# Nanobody mutations against a Roadblock/LAMTOR2 domain protein

The target is a Roadblock/LAMTOR2 domain-containing protein from Nitrososphaerota.

Target sequence: MCINQKIDSKVRFAGVINSRGRLIAGGMVESKTRLGDRKRDEMLYMELALRVKMRSEFDDDLGKVRFSMSLREKLIVMSFPMKNDIMMVSMERKTQFEKIASSILKLIEKL

Starting nanobody, numbered sequentially along the chain: EVQLVESGGGLVQPGRSLTLSCAASGFTISYAFMGWYRQAPGKQRELVAAILESYTVYADSVKGRFTISRDNAKNSIYLQMNSLRPEDTALYYCAAFNFTEKKTYWGQGTQVTVSS

This is the structural model for those sequences.
């Protein structure tokens, strides 16, 4: 499943992952090559879903997580909890990720 | 140039239905993250419903009554609003996030007034 072929070369992935780690909408941008394989990507989705659940244990004390980011050597991965689902966006290292995060936060505010 | 134009608002009695339309130009909506937002007087703007491909999400206050949909051929999204209540009275906006330009676009809004 591919997200709009007009997406800038910097965004690699934009999709929605449910609380059980399944990709339910979106995915790799059509023009981008997968860095790993399908199984390893599914493991990443499950790890992300688990991390969101584990972090929610602190919501009473710290408030809800608005987004998380992993700055990796090969890419940036961001996640945005949305009720029971997660918006996941990945991009190339040299990207203005702050603008992307701000835009997404405004769209999903109060979900 | 990207434009979002809402239509379909109006004055209706409680319990009735309305359909809002948002026509997009300047980009293709097929893979955009799009949504309907509303702002009542004196309140903050809130997300009503959003759509990405087949994925939809709704605010709790409208779930079961409102349905968001997309028509790629008309490059438009819709909000079917059933069982309208006075508290649904607001200015309704269409918005889209463009992953390519990394920018959010907003329409000018269409007024929905639910009053007896």
């Amino acid at each position: 499943m591919c997200i709009n072929q007009k997406i800038d070369s910097k965004v690699r992935f934009a999709g929605v992952i449910n609380s059980r780690g399944r990709l339910i909408a979106g995915g790799m941008v059509e023009s981008k090559t997968r860095l790993g394989d399908r199984k390893r990507d599914e493991m990443l989705y499950m790890e992300l879903a688990l991390r969101v659940k584990m972090r929610s244990e602190f919501d009473d004390d710290l408030g809800k997580v608005r987004f998380s980011m992993s700055l990796r050597e090969k890419l940036i991965v961001m996640s945005f909890p949305m009720k029971n689902d997660i918006m996941m966006v990945s991009m190339e290292r040299k990207t203005q990720f702050e603008k992307i995060a701000s835009s997404i936060l405004k769209l999903i505010e109060k979900l | 140039e990207v434009q979002l134009v809402e239509s379909g608002g109006g004055l209706v009695q409680p319990g009735r239905s309305l359909t809002l339309s948002c026509a997009a130009s300047g980009f293709t909506i097929s893979y955009a993250f799009m949504g309907w937002y509303r702002q009542a007087p004196g309140k903050q703007r809130e997300l009503v419903a959003a759509i990405l491909e087949s994925y939809t999400v709704y605010a709790d206050s409208v779930k079961g009554r409102f349905t968001i949909s997309r028509d790629n051929a008309k490059n438009s999204i819709y909000l079917q609003m059933n069982s309208l209540r006075p508290e649904d009275t607001a200015l309704y906006y269409c918005a889209a996030f463009n992953f390519t330009e990394k920018k959010t676009y907003w329409g000018q809004g269409t007024q929905v007034t639910v009053s007896s």

The structures here are computed, so read every effect on binding as a prediction rather than a measurement.

## Trial 1: Lys103 to Glu

Changing Lys103 to Glu in the nanobody's CDR3 gives higher predicted affinity. The lysine has no steady partner, whereas glutamate forms a salt bridge with target Lys99, so complementary charge probably explains the gain. Glu103 becomes part of the parent sequence, the running best on which each new mutation is made.

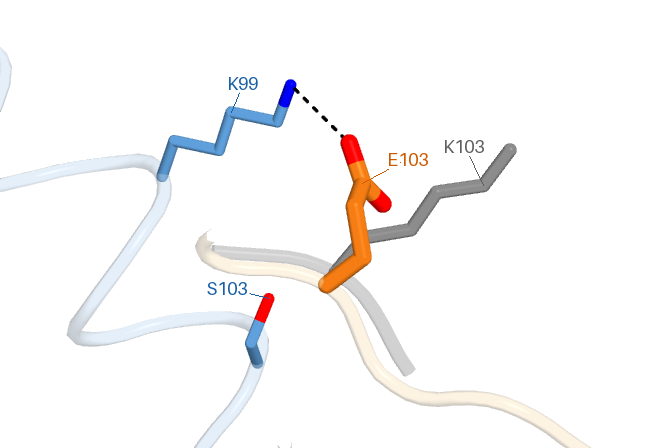
Lys103 to Glu near target Lys99 and Ser103, with the old side chain gray, the new one orange and target residues blue. The close-ups each come from a single predicted structure, whose polar contacts are dashed; the text counts only contacts that most of the models share.

## Trial 2: Phe33 to Ser

Predicted binding is much weaker with Phe33 to Ser in CDR1. The phenyl ring rests against target Met82, Met87, Leu107 and Ile108, and the serine variant has no reliable pose. A small polar side chain likely leaves this hydrophobic patch uncovered.

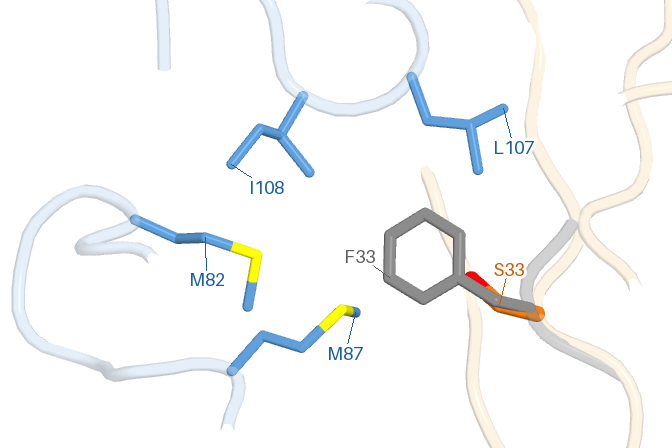
Phe33 to Ser, overlaid on the parent pose, with target Met82, Met87, Leu107 and Ile108.

## Trial 3: Thr100 to Arg

Thr100 to Arg in CDR3 is predicted to be very helpful. Threonine only grazes target Ile7, while the longer, positive arginine lies against target Glu30 and forms a salt bridge with it.

Binder Lys102 also gains contact with target Val11, and binder Trp106 with target Leu107, although the Glu103 salt bridge disappears. The new interactions apparently outweigh that loss, and Arg100 is kept.

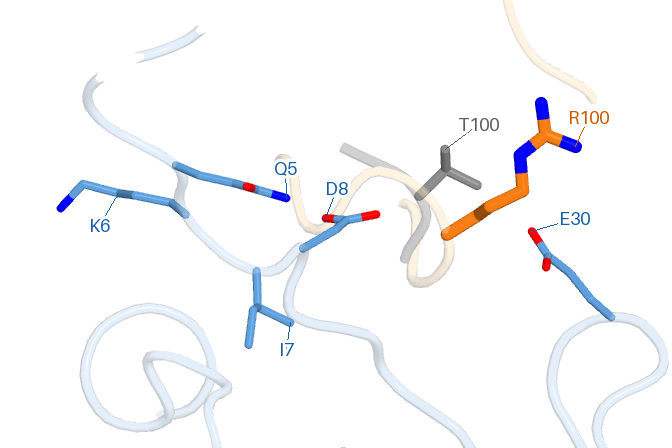
Thr100 to Arg with target Gln5, Lys6, Ile7, Asp8 and Glu30.

## Trial 4: Phe97 to Pro

With Phe97 to Pro in CDR3, predicted affinity is far lower. Phenylalanine lies along a target helix at Ser103, Ile104 and Leu107, and the proline variant cannot be placed with confidence. Proline removes the aromatic surface and restricts the backbone, either of which could be responsible.

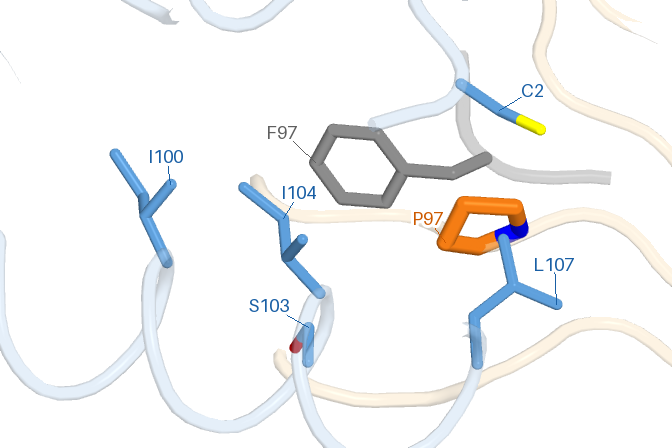
Phe97 to Pro beside target Ile100, Ser103, Ile104 and Leu107.

## Trial 5: Phe97 to Leu

Phe97 to Leu makes predicted binding much weaker. Leucine still reaches target Ile104 and Leu107 but misses Ser103. Binder Lys102 also loses its contacts with target Ser9 and Val11, and binder Trp106 leaves target Leu107. Hydrophobicity alone seems insufficient, perhaps because the ring helps seat neighboring residues.

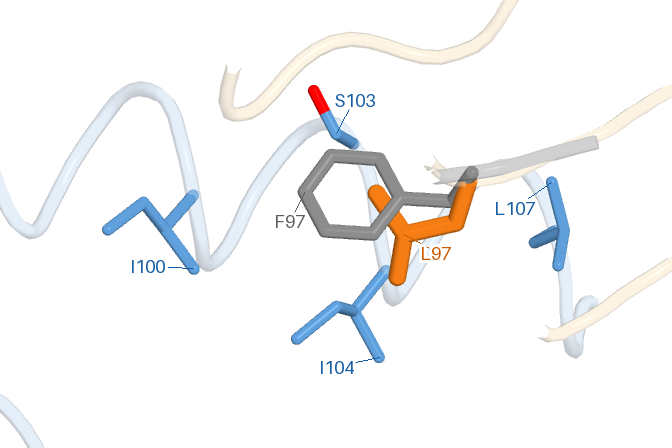
Phe97 to Leu against target Ile100, Ser103, Ile104 and Leu107.

## Trial 6: Phe99 to Leu

The CDR3 mutation Phe99 to Leu is predicted to be very harmful. The parent ring covers target Val11 and the strand residues Ala14 and Val89, while no convincing complex emerges with leucine. These small nonpolar side chains may need a broad partner to fill the space between them.

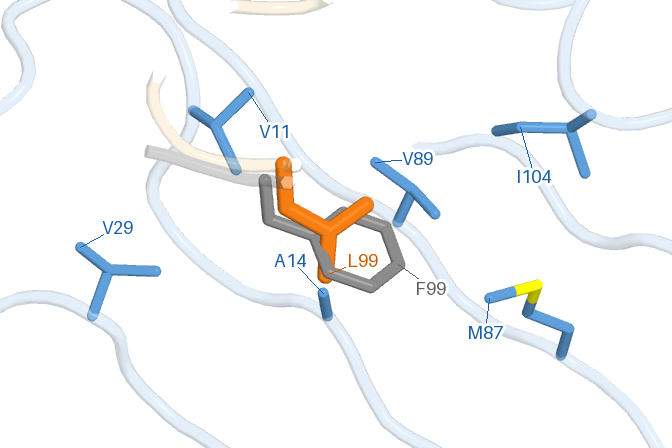
Phe99 to Leu among target residues including Val11, Ala14 and Val89.

## Trial 7: Phe33 to Tyr

Predicted affinity is much lower for Phe33 to Tyr. Phenylalanine contacts target Met87, Leu107 and Ile108, and adding just a hydroxyl leaves the binding mode uncertain. The patch may lack either the room or a hydrogen-bond partner for that group.

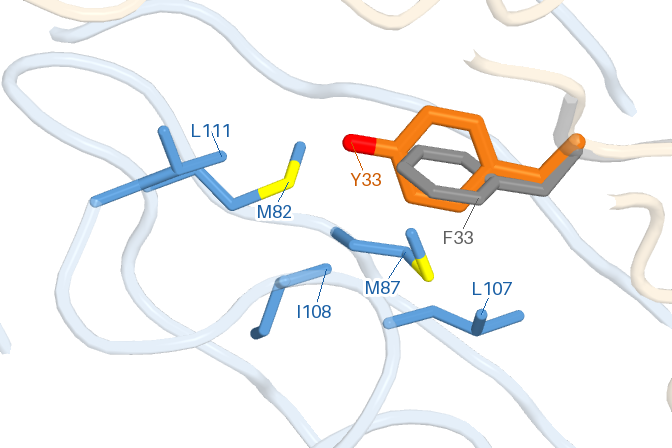
Phe33 to Tyr, overlaid on the parent pose, near target Met87, Leu107 and Ile108.

## Trial 8: Arg100 to Lys

Arg100 to Lys is predicted to be harmless, with no clear gain. Lysine merely brushes target Glu30 and gives up the salt bridge. Meanwhile, binder Glu103 pairs with target Lys99 again and binder Phe99 picks up target Met87, which may compensate. The parent sequence keeps arginine.

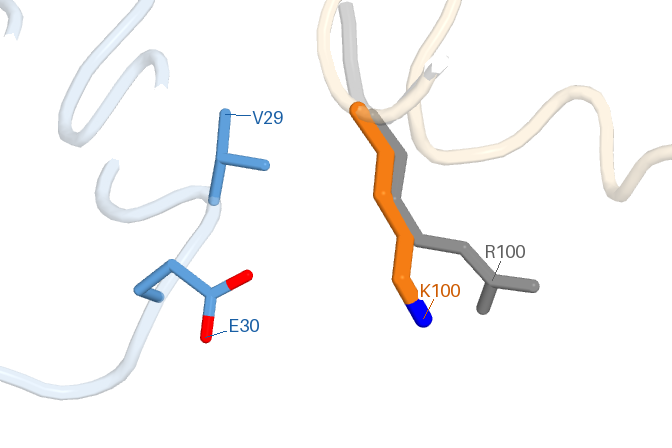
Arg100 to Lys beside target Val29 and Glu30.

## Trial 9: Glu53 to Ile

In CDR2, Glu53 to Ile leaves predicted binding far weaker. Glutamate sits against the target loop at Ala25 and Gly26 and hydrogen bonds to the Gly26 backbone. An isoleucine side chain cannot make such a bond, a plausible reason the variant finds no dependable pose.

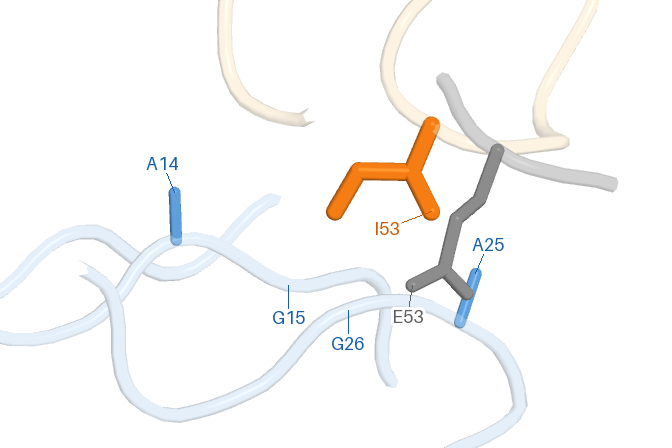
Glu53 to Ile with target Ala14, Gly15, Ala25 and Gly26.

## Trial 10: Tyr55 to Val

Tyr55 to Val in CDR2 lowers predicted affinity. Tyrosine contacts target Val16, Ile24, Met82 and Asp85, and hydrogen bonds to that aspartate. With valine the nanobody docks differently, placing this position against target Val11 and Ile100. Tyrosine's combination of ring and hydroxyl probably helps hold the original orientation.

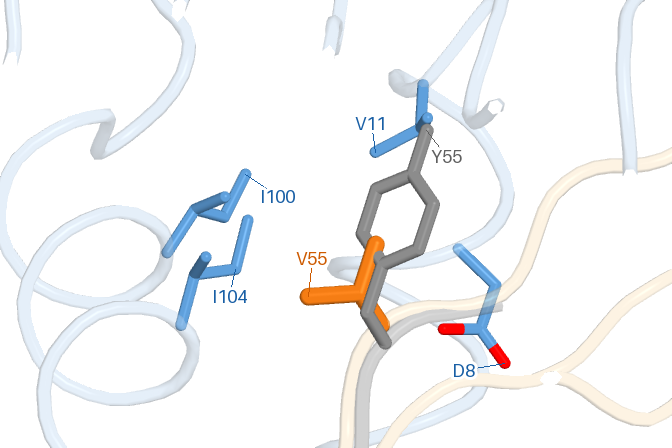
Tyr55 to Val, with the parent overlaid on the new pose, near target Asp8, Val11, Ile100 and Ile104.

## Trial 11: Phe99 to Ile

Mutating Phe99 to Ile gives much lower predicted affinity. Without the ring on target Val11, Ala14 and Val89, the model cannot settle on a pose. Since leucine behaves similarly, this site appears to need aromatic size or flatness as well as hydrophobicity.

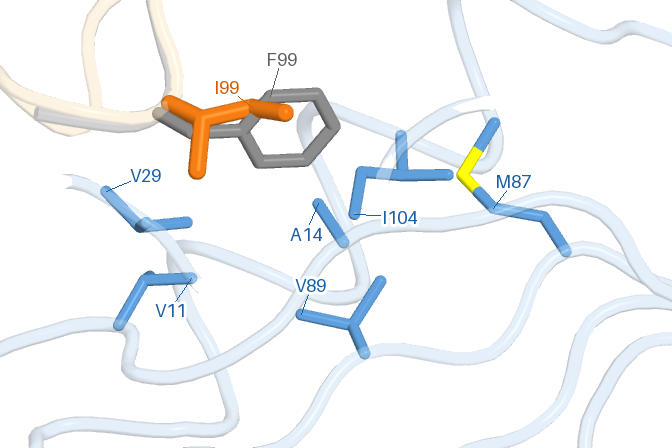
Phe99 to Ile, overlaid on the parent pose, near target Val11, Ala14 and Val89.

## Trial 12: Val57 to Phe

Val57 to Phe in CDR2 is predicted to be strongly harmful. Valine fits against target Lys83 and Leu111, whereas the variant's placement is uncertain. A bulky ring may crowd this spot.

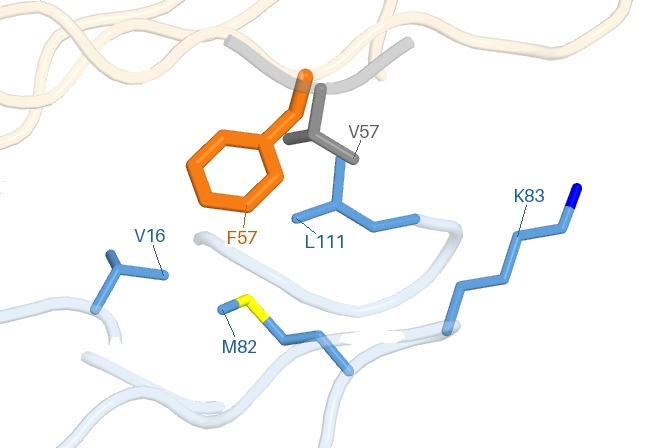
Val57 to Phe with target Val16, Met82, Lys83 and Leu111.

## Trial 13: Asn98 to Asp

Predicted binding is stronger with Asn98 to Asp in CDR3. Neither residue touches the target consistently. Elsewhere, binder Tyr31 gains contact with target Glu30, and binder Phe97 loses target Leu107. These contacts do not clearly explain the gain, though an indirect effect on loop shape is possible. Asp98 joins the parent sequence.

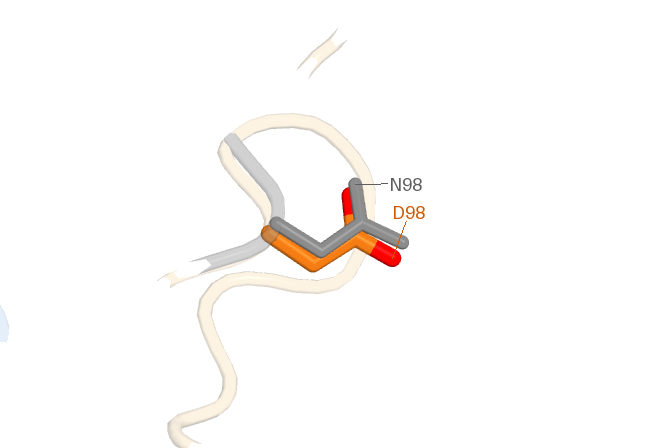
Asn98 to Asp, with no target residue close enough to draw.

## Trial 14: Phe33 to Gly

Phe33 to Gly sharply lowers predicted affinity. Glycine offers no side chain to target Met87, Leu107 and Ile108, and no trustworthy pose results. As with serine, lost hydrophobic packing is the likely cause.

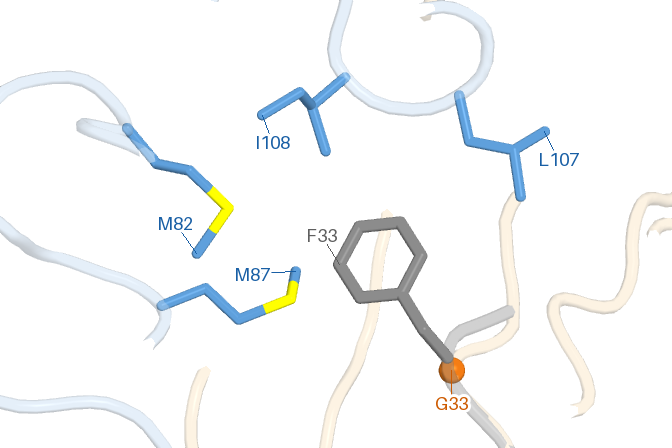
Phe33 to Gly, overlaid on the parent pose, with target Met82, Met87, Leu107 and Ile108.

## Trial 15: Phe97 to Leu, with Asp98 present

In the updated parent sequence, Phe97 to Leu is again predicted to be very harmful. The ring now contacts target Ile100, Ser103 and Ile104, while leucine touches Ile104 and Leu107. Binder Tyr31 loses target Val29 and Glu30, and binder Arg100 loses its packing against that glutamate. New contacts from binder Tyr55 to target Ala25 and binder Phe99 to target Ile104 apparently cannot compensate.

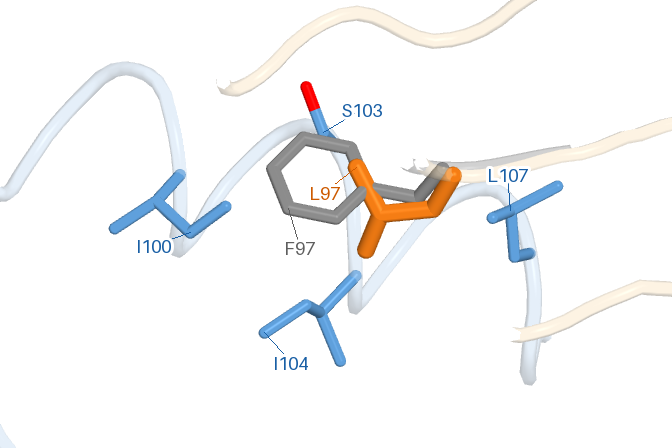
Phe97 to Leu beside target Ile100, Ser103, Ile104 and Leu107.

## Trial 16: Phe97 to Pro, with Asp98 present

Repeating Phe97 to Pro gives far weaker predicted binding. The ring that covers target Ile100, Ser103 and Ile104 is gone, and the complex is again poorly defined. The preference for phenylalanine seems to hold with either neighbor at binder position 98.

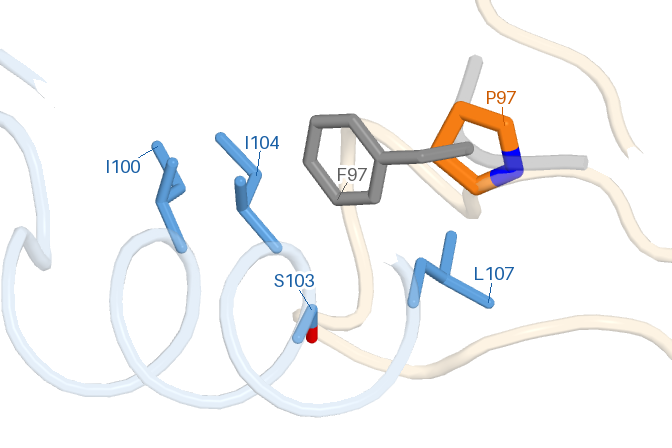
Phe97 to Pro, overlaid on the parent pose, with target Ile100, Ser103, Ile104 and Leu107.

## Trial 17: Tyr31 to Asn

For Tyr31 to Asn in CDR1, predicted affinity is much lower. Tyrosine leans on target Val29 and Glu30, while asparagine makes no lasting contact, probably because it is too short. Binder Phe97 regains target Leu107 and binder Lys102 adds packing against target Ser9, but these seem poor substitutes.

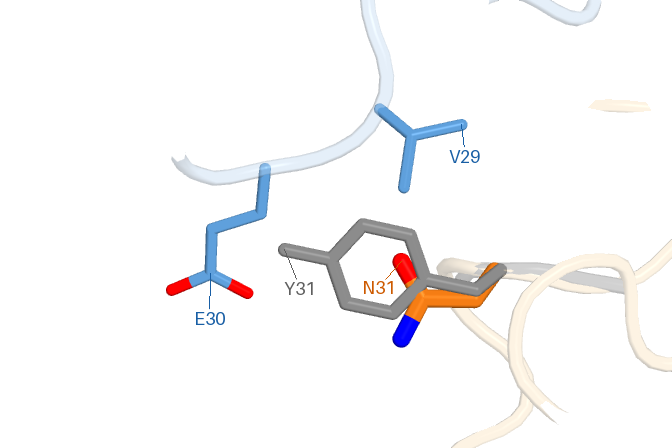
Tyr31 to Asn near target Val29 and Glu30.

## Trial 18: Tyr58 to Phe

Tyr58 to Phe in CDR2 leaves predicted binding essentially unchanged. Tyrosine only skims target Lys83 and Leu111, and phenylalanine skims Lys83, so the hydroxyl appears to contribute little. The parent sequence retains Tyr58.

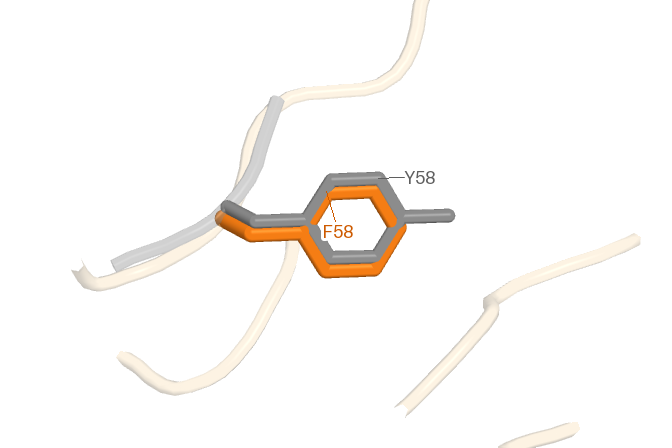
Tyr58 to Phe, with no target residue near enough to show.

## Trial 19: Phe33 to Arg

Phe33 to Arg is predicted to be severely harmful. It replaces the ring facing target Met87, Leu107 and Ile108 with a charged side chain, and the model finds no reliable arrangement. Burying a charge on this nonpolar surface is probably costly.

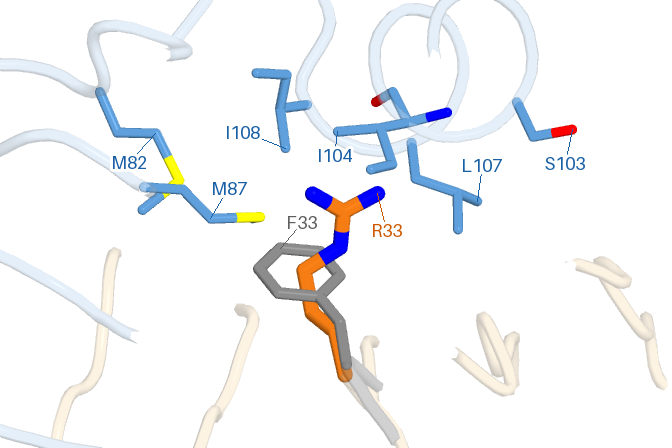
Phe33 to Arg, overlaid on the parent pose, near target Met87, Leu107 and Ile108.

## The best design and what the target wants

The top design combines Lys103 to Glu, Thr100 to Arg and Asn98 to Asp. Its predicted binding is much stronger than the starting nanobody's, and its interface is modeled with confidence.

Final sequence: EVQLVESGGGLVQPGRSLTLSCAASGFTISYAFMGWYRQAPGKQRELVAAILESYTVYADSVKGRFTISRDNAKNSIYLQMNSLRPEDTALYYCAAFDFREKETYWGQGTQVTVSS

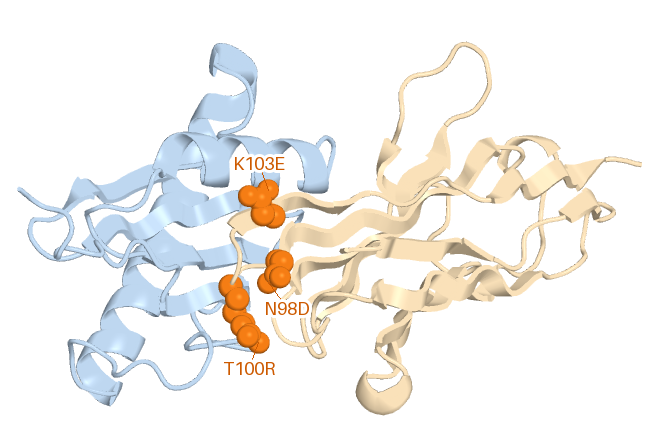
The final complex, with the target pale blue, the nanobody pale orange and the mutated side chains as orange spheres.

The predictions favor an aromatic core on the binder: Phe33 against target Met87, Leu107 and Ile108, Phe97 along the helix around target Ile104, and Phe99 over target Val11, Ala14 and Val89. Around that core, they favor binder Tyr31 and Tyr55 for broad packing, Glu53 for a hydrogen bond to the target backbone, and a compact Val57.

In CDR3, the models prefer a long positive side chain at position 100 near target Glu30, with arginine and lysine about equal. They also prefer acidic residues at binder positions 98 and 103, although neither has a steady target contact in the final complex. Binder position 58 accepts tyrosine or phenylalanine.

The predictions argue against shrinking the binder's interface rings, even to leucine or isoleucine, adding polarity or charge at position 33, replacing Glu53 with a nonpolar side chain, or adding bulk at position 57.